# Antibody Fv design against a DUF6894 family protein from Mesorhizobium liriopis

Target sequence: MPRYFFSEFFNGGRVIDDVGKECASDADARREAVEALVPAALKANADLAGKGAYSIHVTDETGRVLFIATLSVFPLDQETTNA

Starting Fv, with heavy and light chains each numbered sequentially: VH: QVQLVQSGAEVKKPGASVKVSCKASGYDITGYYTHWVRQAPGQGLEWMGYILAVNGSTEYNQKFKDRVTMTRDTSTSTVYMELSSLRSEDTAVYYCARQDDPPHTFAYWGQGTLVTVSS VL: DVVMTQSPLSLPVTLGQPASISCRSSQSLVSEHGNNLLHWFQQRPGQSPRRLIYKVSNRASGVPDRFSGSGSGTDFTLKISRVEAEDVGVYYCSQTRDRPYTFGGGTKVEIK

This is the structural model for those sequences.
């Protein structure tokens, strides 16, 4: 089975996946990344309320990024003067 | 075959900006991190940051954060590094390098671009 | 920043003899997965750097087996079992455990 790497990117930190995991397909690797988003963001103590998003970049064995799964929270409750 | 070809040497005055190009061939740049590393004459290597071409996301060494901008043009398979407010200590050879697996190592390097900053 | 300290700074070696280069980091390079994120590069005179070894002991494609790496935590070693004329150049250790990524100051290998 192909090997995929799931590295984490967020404001205040990065966690490099230097081991990887075998998945049956790109679709399975994508599902793995999506299922991991919230638990991993919480474990990393990522600040989702500010500018920083939490992302998992899924790469193959050559280092090519195949998928980026992103979790973010956008504050919408701001007063605007011109828009 | 993977190849990174950089723009030619430049001479600049203090306070100016320089933009170095890195043209890739033999692979699709959109899915790869491209790093920039510089080497002052007779000195070691200094990591400046990277860009992921597919979405333009970057991370810069804090030392350069206010002066460096990395961009890309996927239609020409080219990554750029711009350094502003140049000082004499910015005189260096600037390398682009493609990240490969295992994550965050520099597998393929451009030939380097000498930037000379002199008054 | 993680400081990478190499020794010696200059290493004159007789052809065919072994060479050993030390790299010490100011912090552990062990990842959350237990690997040491320490890498070695070679820069021949007038050339771009070339990746030799990644994650301590894995040789990059096309690197001869006379190059080997060892170590863990904060102390790492690059060995050349039998130095050849083409091995002349500067060798750098590098870490990708923590940002900013940093390099050692280099070890210049030359034939005496």
């Amino acid at each position: 089975m192909p090997r995929y790497f799931f590295s984490e990117f967020f404001n205040g930190g990065r966690v490099i996946d230097d081991v990887g995991k075998e998945c049956a397909s790109d679709a399975d690797a994508r599902r793995e990344a999506v299922e991991a988003l919230v638990p991993a963001a919480l474990k990393a103590n990522a600040d989702l309320a500010g500018k920083g998003a939490y992302s998992i970049h899924v790469t193959d064995e050559t280092g090519r990024v195949l998928f980026i799964a992103t979790l973010s929270v956008f504050p919408l409750d701001q007063e605007t003067t011109n828009a | 075959q993977v190849q990174l070809v950089q723009s030619g040497a430049e001479v600049k005055k203090p306070g100016a900006s320089v933009k170095v190009s890195c043209k890739a061939s033999g692979y699709d740049i959109t899915g790869y991190y491209t790093h920039w590393v510089r080497q002052a004459p007779g000195q070691g290597l200094e990591w400046m940051g990277y860009i992921l071409a597919v979405n333009g996301s970057t991370e810069y060494n804090q030392k350069f954060k206010d002066r460096v901008t990395m961009t890309r043009d996927t239609s020409t398979s080219t990554v750029y590094m711009e350094l502003s407010s140049l000082r004499s200590e910015d005189t260096a050879v600037y390398y682009c390098a493609r990240q490969d697996d295992p994550p965050h190592t520099f597998a393929y390097w451009g030939q380097g671009t000498l930037v000379t900053v002199s008054s | 920043d993680v400081v990478m300290t190499q020794s010696p700074l200059s290493l004159p070696v007789t052809l065919g003899q072994p060479a050993s280069i030390s790299c010490r980091s100011s912090q552990s390079l062990v990842s959350e997965h237990g690997n040491n994120l320490l890498h070695w590069f070679q820069q021949r005179p007038g050339q771009s750097p070339r990746r030799l070894i990644y994650k301590v002991s894995n040789r990059a494609s096309g690197v001869p087996d006379r190059f080997s790496g060892s170590g863990s935590g904060t102390d790492f070693t690059l060995k050349i079992s039998r130095v050849e004329a083409e091995d002349v150049g500067v060798y750098y250790c590098s870490q990708t455990r923590d940002r900013p990524y940093t390099f050692g100051g280099g070890t210049k290998v030359e034939i005496k």

All structures and binding effects here are model predictions, and experiments could show something different.

## Heavy Tyr50Leu and light Tyr101Phe

Heavy Tyr50 in CDR-H2 grazes the target's Phe9 and Arg14, while light Tyr101 in CDR-L3 grazes target Ile16. Our model suggests that replacing them with leucine and phenylalanine greatly hinders recognition of the target.

The mutant has no reliable docked structure. Both replacements remove a hydroxyl and one also removes a ring, but their effects cannot be separated. The starting design remains the incumbent, the best so far.

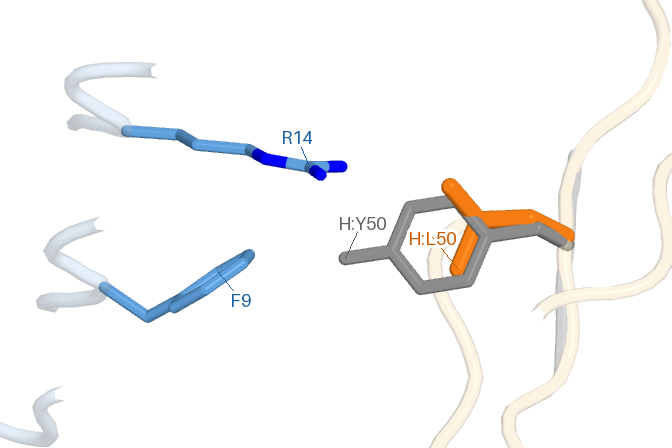
Heavy Tyr50Leu near target Phe9 and Arg14, with the old side chain gray, the new one orange and target residues blue. These views use one predicted model apiece and draw its polar contacts as dashes; the text goes by what most predictions agree on, which may be fewer bonds.

## Heavy Asp100Gly

Heavy Asp100 in CDR-H3 lies at the edge of the target's Glu61, Thr62 and Gly63. With glycine in its place, the predicted outcome for binding is a decline.

The model cannot place this mutant with confidence. Such faint contacts hardly explain the loss, so the aspartate may help shape its own loop.

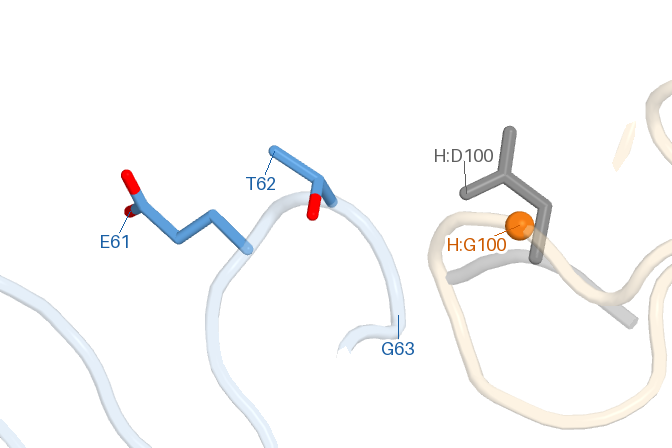
Heavy Asp100Gly beside target Glu61, Thr62 and Gly63.

## Heavy Leu52Asp and light Tyr101Glu

This mutant puts acids at heavy Leu52, which rests against target Val65 from CDR-H2, and at light Tyr101, near target Ile16. The predicted hold on the target is looser.

No dependable binding mode emerges. Charges beside hydrophobic side chains are probably costly to shield from water, though either replacement could be responsible.

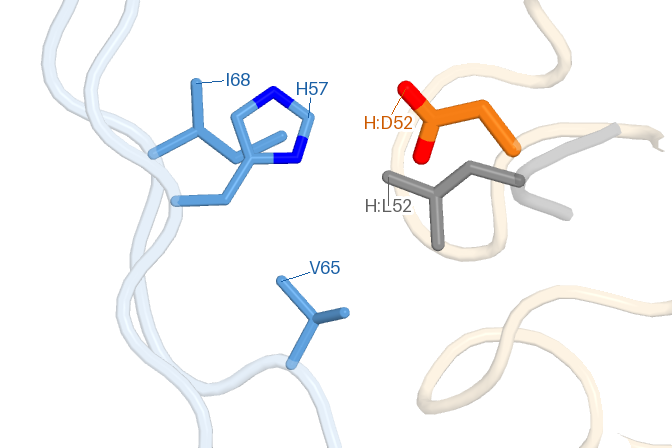
Heavy Leu52Asp with target His57, Val65 and Ile68.

## Heavy Asp28Ser and heavy Arg98Gln

Heavy Asp28 in CDR-H1 brushes target Arg64, and heavy Arg98 at the base of CDR-H3 brushes target Thr62. When serine and glutamine are introduced into the incumbent, predicted binding declines.

The mutant's placement is uncertain. Asp28 may attract Arg64 and Arg98 may brace CDR-H3, but the contacts are too sparse to settle the cause.

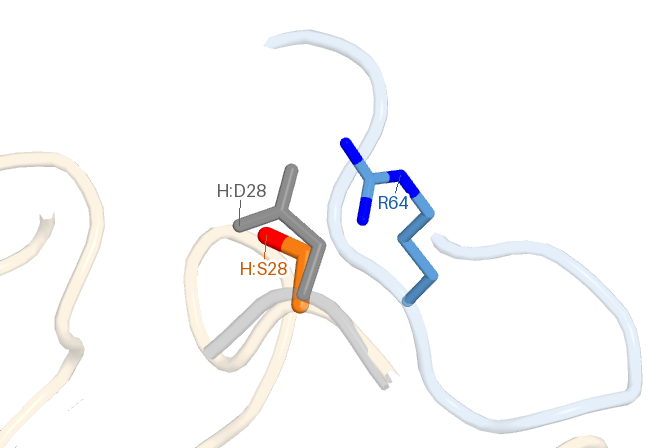
Heavy Asp28Ser near target Arg64, with the mutant laid onto the incumbent's pose.

## Heavy Gly31Gln and heavy Asn55His

Heavy Gly31 in CDR-H1 makes a backbone-to-backbone hydrogen bond with target Val65, and heavy Asn55 in CDR-H2 just reaches target Ile68. Our model suggests that glutamine and histidine at these positions hinder recognition.

There is no trustworthy complex to inspect. Either larger polar side chain might fit poorly beside these hydrophobic strand residues.

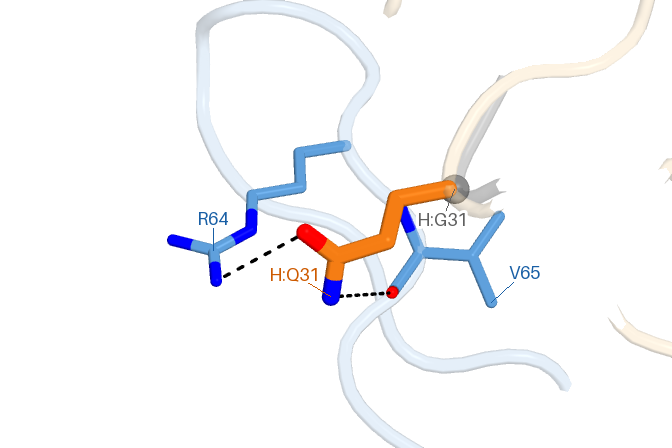
Heavy Gly31Gln next to target Arg64 and Val65.

## Heavy Leu52Met

Heavy Leu52, which sits against target Val65, becomes methionine. The computed outcome for binding is a steep decline.

The model finds no convincing pose, although the side chain stays hydrophobic. Leucine's compact, branched shape probably suits Val65 better than a longer, more flexible chain.

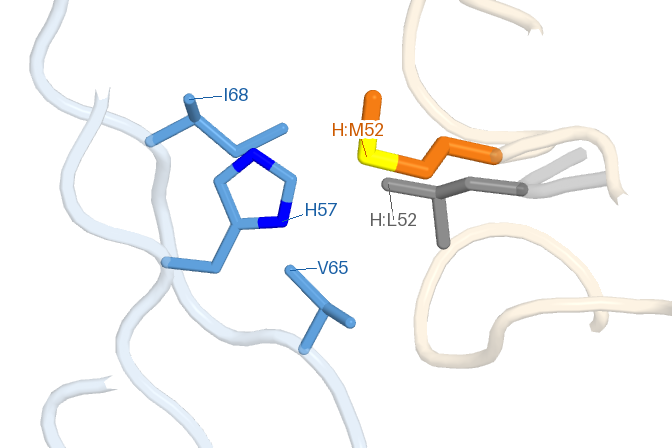
Heavy Leu52Met with target His57, Val65 and Ile68.

## Heavy Tyr33Ser

Heavy Tyr33 in CDR-H1 hydrogen-bonds to target His57 and lies against target Val65. With serine here, the predicted hold on the target is much looser.

The mutant cannot be docked reliably. Serine keeps a hydroxyl, but is probably too short to reach His57 and has no ring to cover Val65.

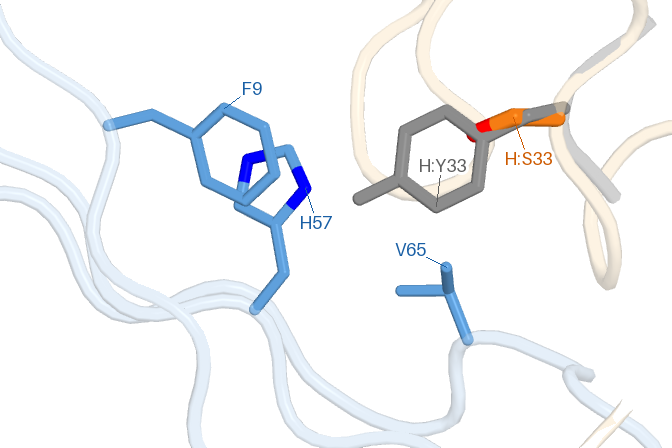
Heavy Tyr33Ser near target Phe9, His57 and Val65, with the mutant laid onto the incumbent's pose.

## Light Asn35Asp

Light Asn35 in CDR-L1 nestles against target Asp18, hydrogen-bonding to both its side chain and its backbone. When aspartate is introduced here, predicted binding declines sharply.

No credible pose results. The shape is almost unchanged, so the likely cause is the exchange of a hydrogen-bond donor for a negative charge facing Asp18.

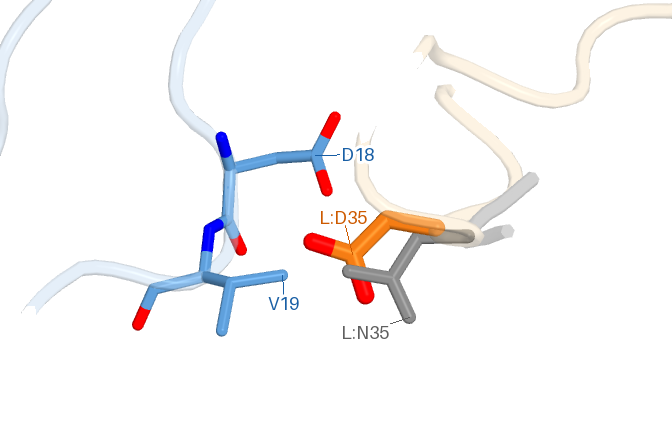
Light Asn35Asp near target Asp18 and Val19, with the mutant laid onto the incumbent's pose.

## Heavy Gly31Leu

Heavy Gly31 meets target Val65 through its backbone hydrogen bond alone. Our model suggests that leucine here enhances recognition of the target.

Leu31 keeps that bond and adds packing against target Arg64, plausibly along the arginine's hydrocarbon stem. The position evidently has room for a side chain, so the earlier glutamine mutant may have suffered from polarity or from its accompanying Asn55His. This mutant becomes the incumbent.

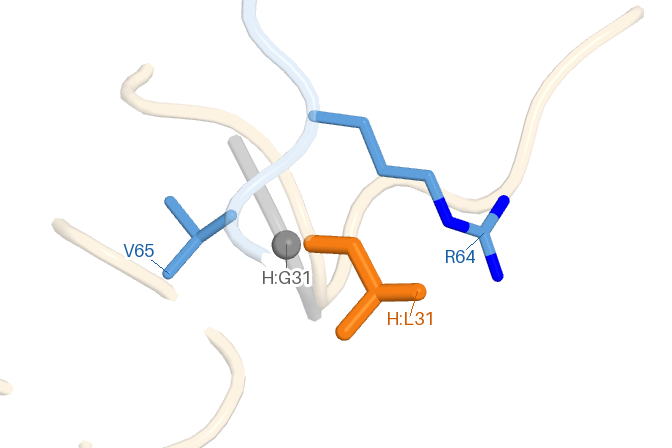
Heavy Gly31Leu next to target Arg64 and Val65.

## Heavy Asp100Gly alongside Leu31

Heavy Asp100, still only skimming target Glu61, Thr62 and Gly63, becomes glycine in the new incumbent. The predicted outcome for binding is a large decline.

Again the model cannot settle on a complex. A second loss from the same replacement supports the idea that glycine leaves CDR-H3 too flexible.

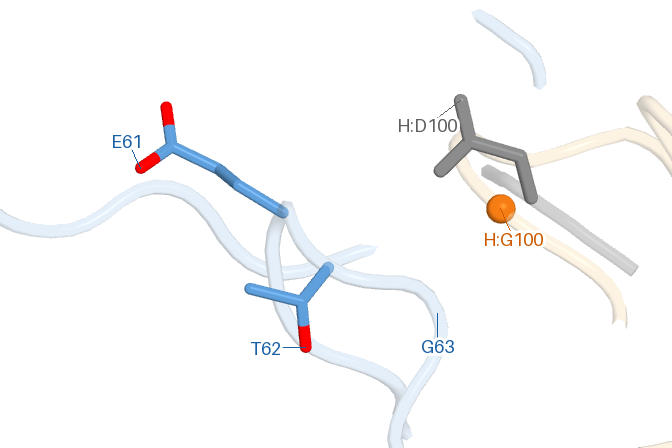
Heavy Asp100Gly beside target Glu61, Thr62 and Gly63.

## Light Glu32Met and light Leu37Lys

In CDR-L1, light Glu32 leans on target Val15 and light Leu37 on target Asp18. With methionine and lysine in their places, the modelled hold on the target is far looser.

Methionine by a valine and lysine by an aspartate look complementary, yet no reliable pose appears. The contacts do not explain the result or show which replacement is at fault.

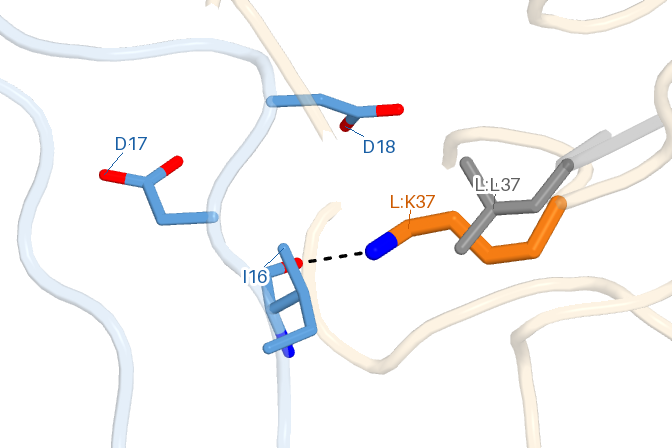
Light Leu37Lys with target Ile16, Asp17 and Asp18.

## Heavy Asp101Gln and light Arg99Tyr

In the incumbent, heavy Asp101 in CDR-H3 hydrogen-bonds to target Thr59 and touches target Gly63. Light Arg99 in CDR-L3 presses against target Arg14, bringing two positive charges together. When glutamine and tyrosine are introduced, predicted binding improves.

Gln101 trades the old contacts for packing on target Phe5 and Glu61, and Tyr99 lies against Arg14. Each replacement may relieve repulsion, one near acidic Glu61 and the other at Arg14, so neither can be credited alone. Both carry forward.

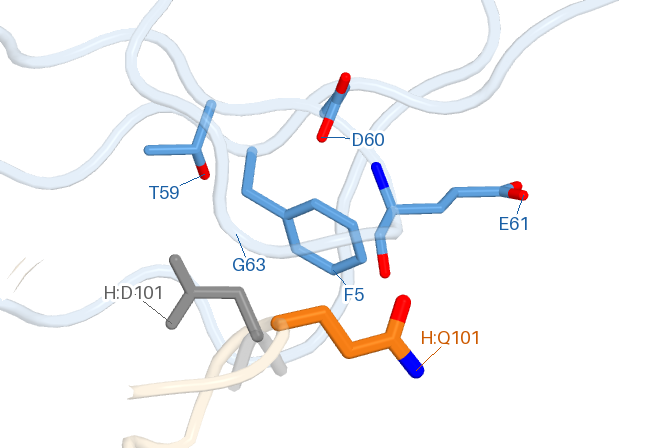
Heavy Asp101Gln among target Phe5, Thr59, Asp60, Glu61 and Gly63.

## Heavy Asp100Gly and light His33Gln

Heavy Asp100, on the fringe of target Glu61 to Gly63, becomes glycine, while light His33 in CDR-L1, resting on target Val19, becomes glutamine. Our model suggests that the pair strongly hinders recognition.

Gln33 keeps the Val19 contact and hydrogen-bonds to target Asp17 and the backbones of Asp18 and Val19. Gly100 grazes only Thr62 and Gly63, and heavy Gln99 gains a bond to the Gly63 backbone. The added bonds do not translate into better predicted binding. Asp100Gly is the likelier cause, given its earlier results, and the value of Gln33 stays unknown.

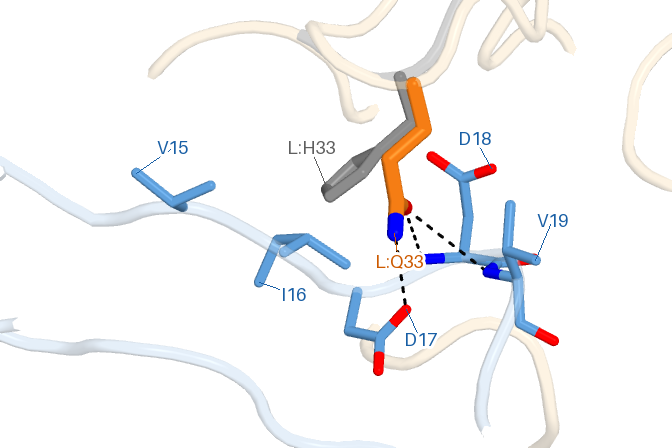
Light His33Gln along target Val15 to Val19.

## Heavy Gln101Gly and heavy Pro103Ala

Two CDR-H3 side chains shrink: heavy Gln101, which touches target Phe5 and Glu61, and heavy Pro103, which touches target Asp18. The predicted outcome for binding is an improvement.

Gly101 forms a backbone-to-backbone hydrogen bond with Glu61, while Ala103 merely brushes target Ile16. Elsewhere in the heavy chain, Pro102 gains contact with Glu61, Tyr33 reaches target Phe9, and His104 hydrogen-bonds to target Ser7. Together the smaller residues seem to let the loop settle closer, and both join the incumbent.

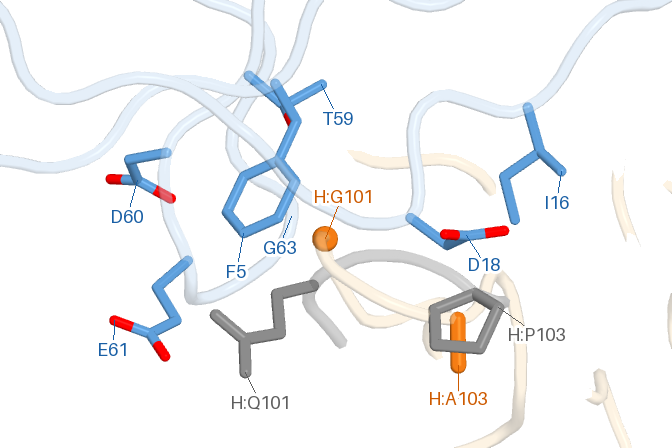
Heavy Gln101Gly and Pro103Ala with target Phe5, Ile16, Asp18 and Glu61.

## Heavy Pro102Phe

Heavy Pro102 in CDR-H3 sits against target Phe5 and Glu61. With phenylalanine here, the predicted hold on the target is much looser.

Phe102 touches the same two residues, but heavy Gly101 loses its bond to Glu61 and heavy Tyr33 loses contact with target Phe9. Added bulk, or the loss of proline's rigidity, probably unseats the loop.

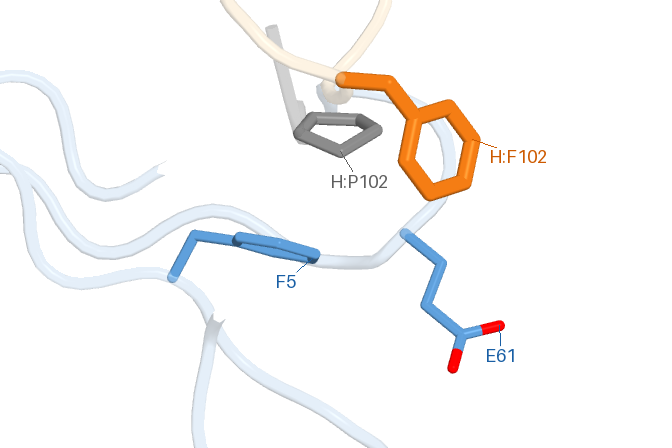
Heavy Pro102Phe against target Phe5 and Glu61.

## Light Tyr99Leu

Light Tyr99 lies against target Arg14. When leucine is introduced at this position, predicted binding declines.

Leu99 still touches Arg14, and light Lys55 in CDR-L2 even gains packing and a salt bridge with target Asp18. Neutrality alone seems insufficient at position 99, where an aromatic ring can offer arginine a cation–π interaction that leucine cannot. Tyr99 stays.

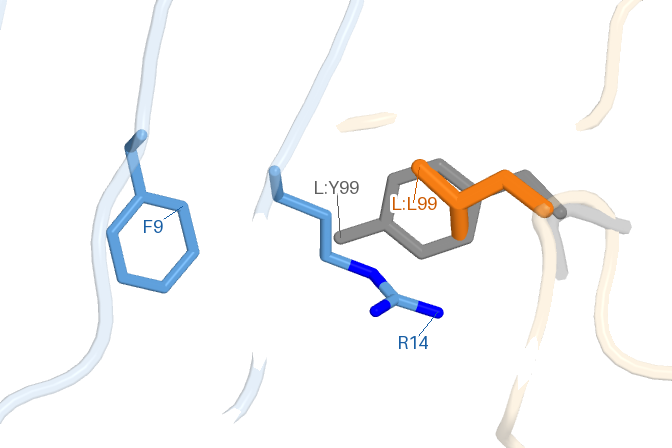
Light Tyr99Leu near target Phe9 and Arg14.

## The resulting Fv

The best design carries heavy Gly31Leu, Asp101Gly (by way of glutamine) and Pro103Ala, plus light Arg99Tyr. Its predicted binding is far better than the starting design's, with moderate confidence in the modelled interface.

Final sequences: VH: QVQLVQSGAEVKKPGASVKVSCKASGYDITLYYTHWVRQAPGQGLEWMGYILAVNGSTEYNQKFKDRVTMTRDTSTSTVYMELSSLRSEDTAVYYCARQDGPAHTFAYWGQGTLVTVSS VL: DVVMTQSPLSLPVTLGQPASISCRSSQSLVSEHGNNLLHWFQQRPGQSPRRLIYKVSNRASGVPDRFSGSGSGTDFTLKISRVEAEDVGVYYCSQTRDYPYTFGGGTKVEIK

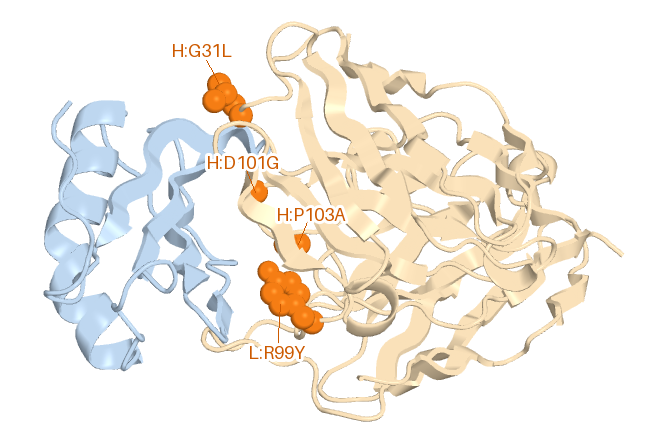
The whole final complex, with the target pale blue, the binder pale orange and side chains that differ from the start as orange spheres.

## What this target wants from a binder

Along the target's Arg64 and Val65, the predictions favor close hydrophobic packing from leucines at heavy 31 and 52, with the backbone bond from position 31 intact. Heavy Tyr33 supplies a ring for Phe9 and Val65 and a hydroxyl for His57, while heavy Tyr32 covers target Thr62 to Arg64.

In CDR-H3, they favor small residues at heavy 101 and 103, tested only as a pair, around a retained Pro102. This arrangement brings the backbone to target Glu61 and heavy His104 to target Ser7. Heavy Asp100 appears worth keeping despite its faint contacts.

On the light chain, they favor hydrogen-bond donors facing target Asp18, notably Asn35, supported by Ser31 and Lys55. Target Arg14 appears to suit an aromatic partner at light 99, and it also bonds to light Tyr101 and the backbones of light Thr96 and Arg97.

The predictions argue against an acid at light 35, leucine at light 99, serine at heavy 33, methionine at heavy 52, glycine at heavy 100 and phenylalanine at heavy 102. Like charges facing target Arg14 or Glu61 are probably also best avoided, and extra contacts seem to count for little if CDR-H3 loses its fit.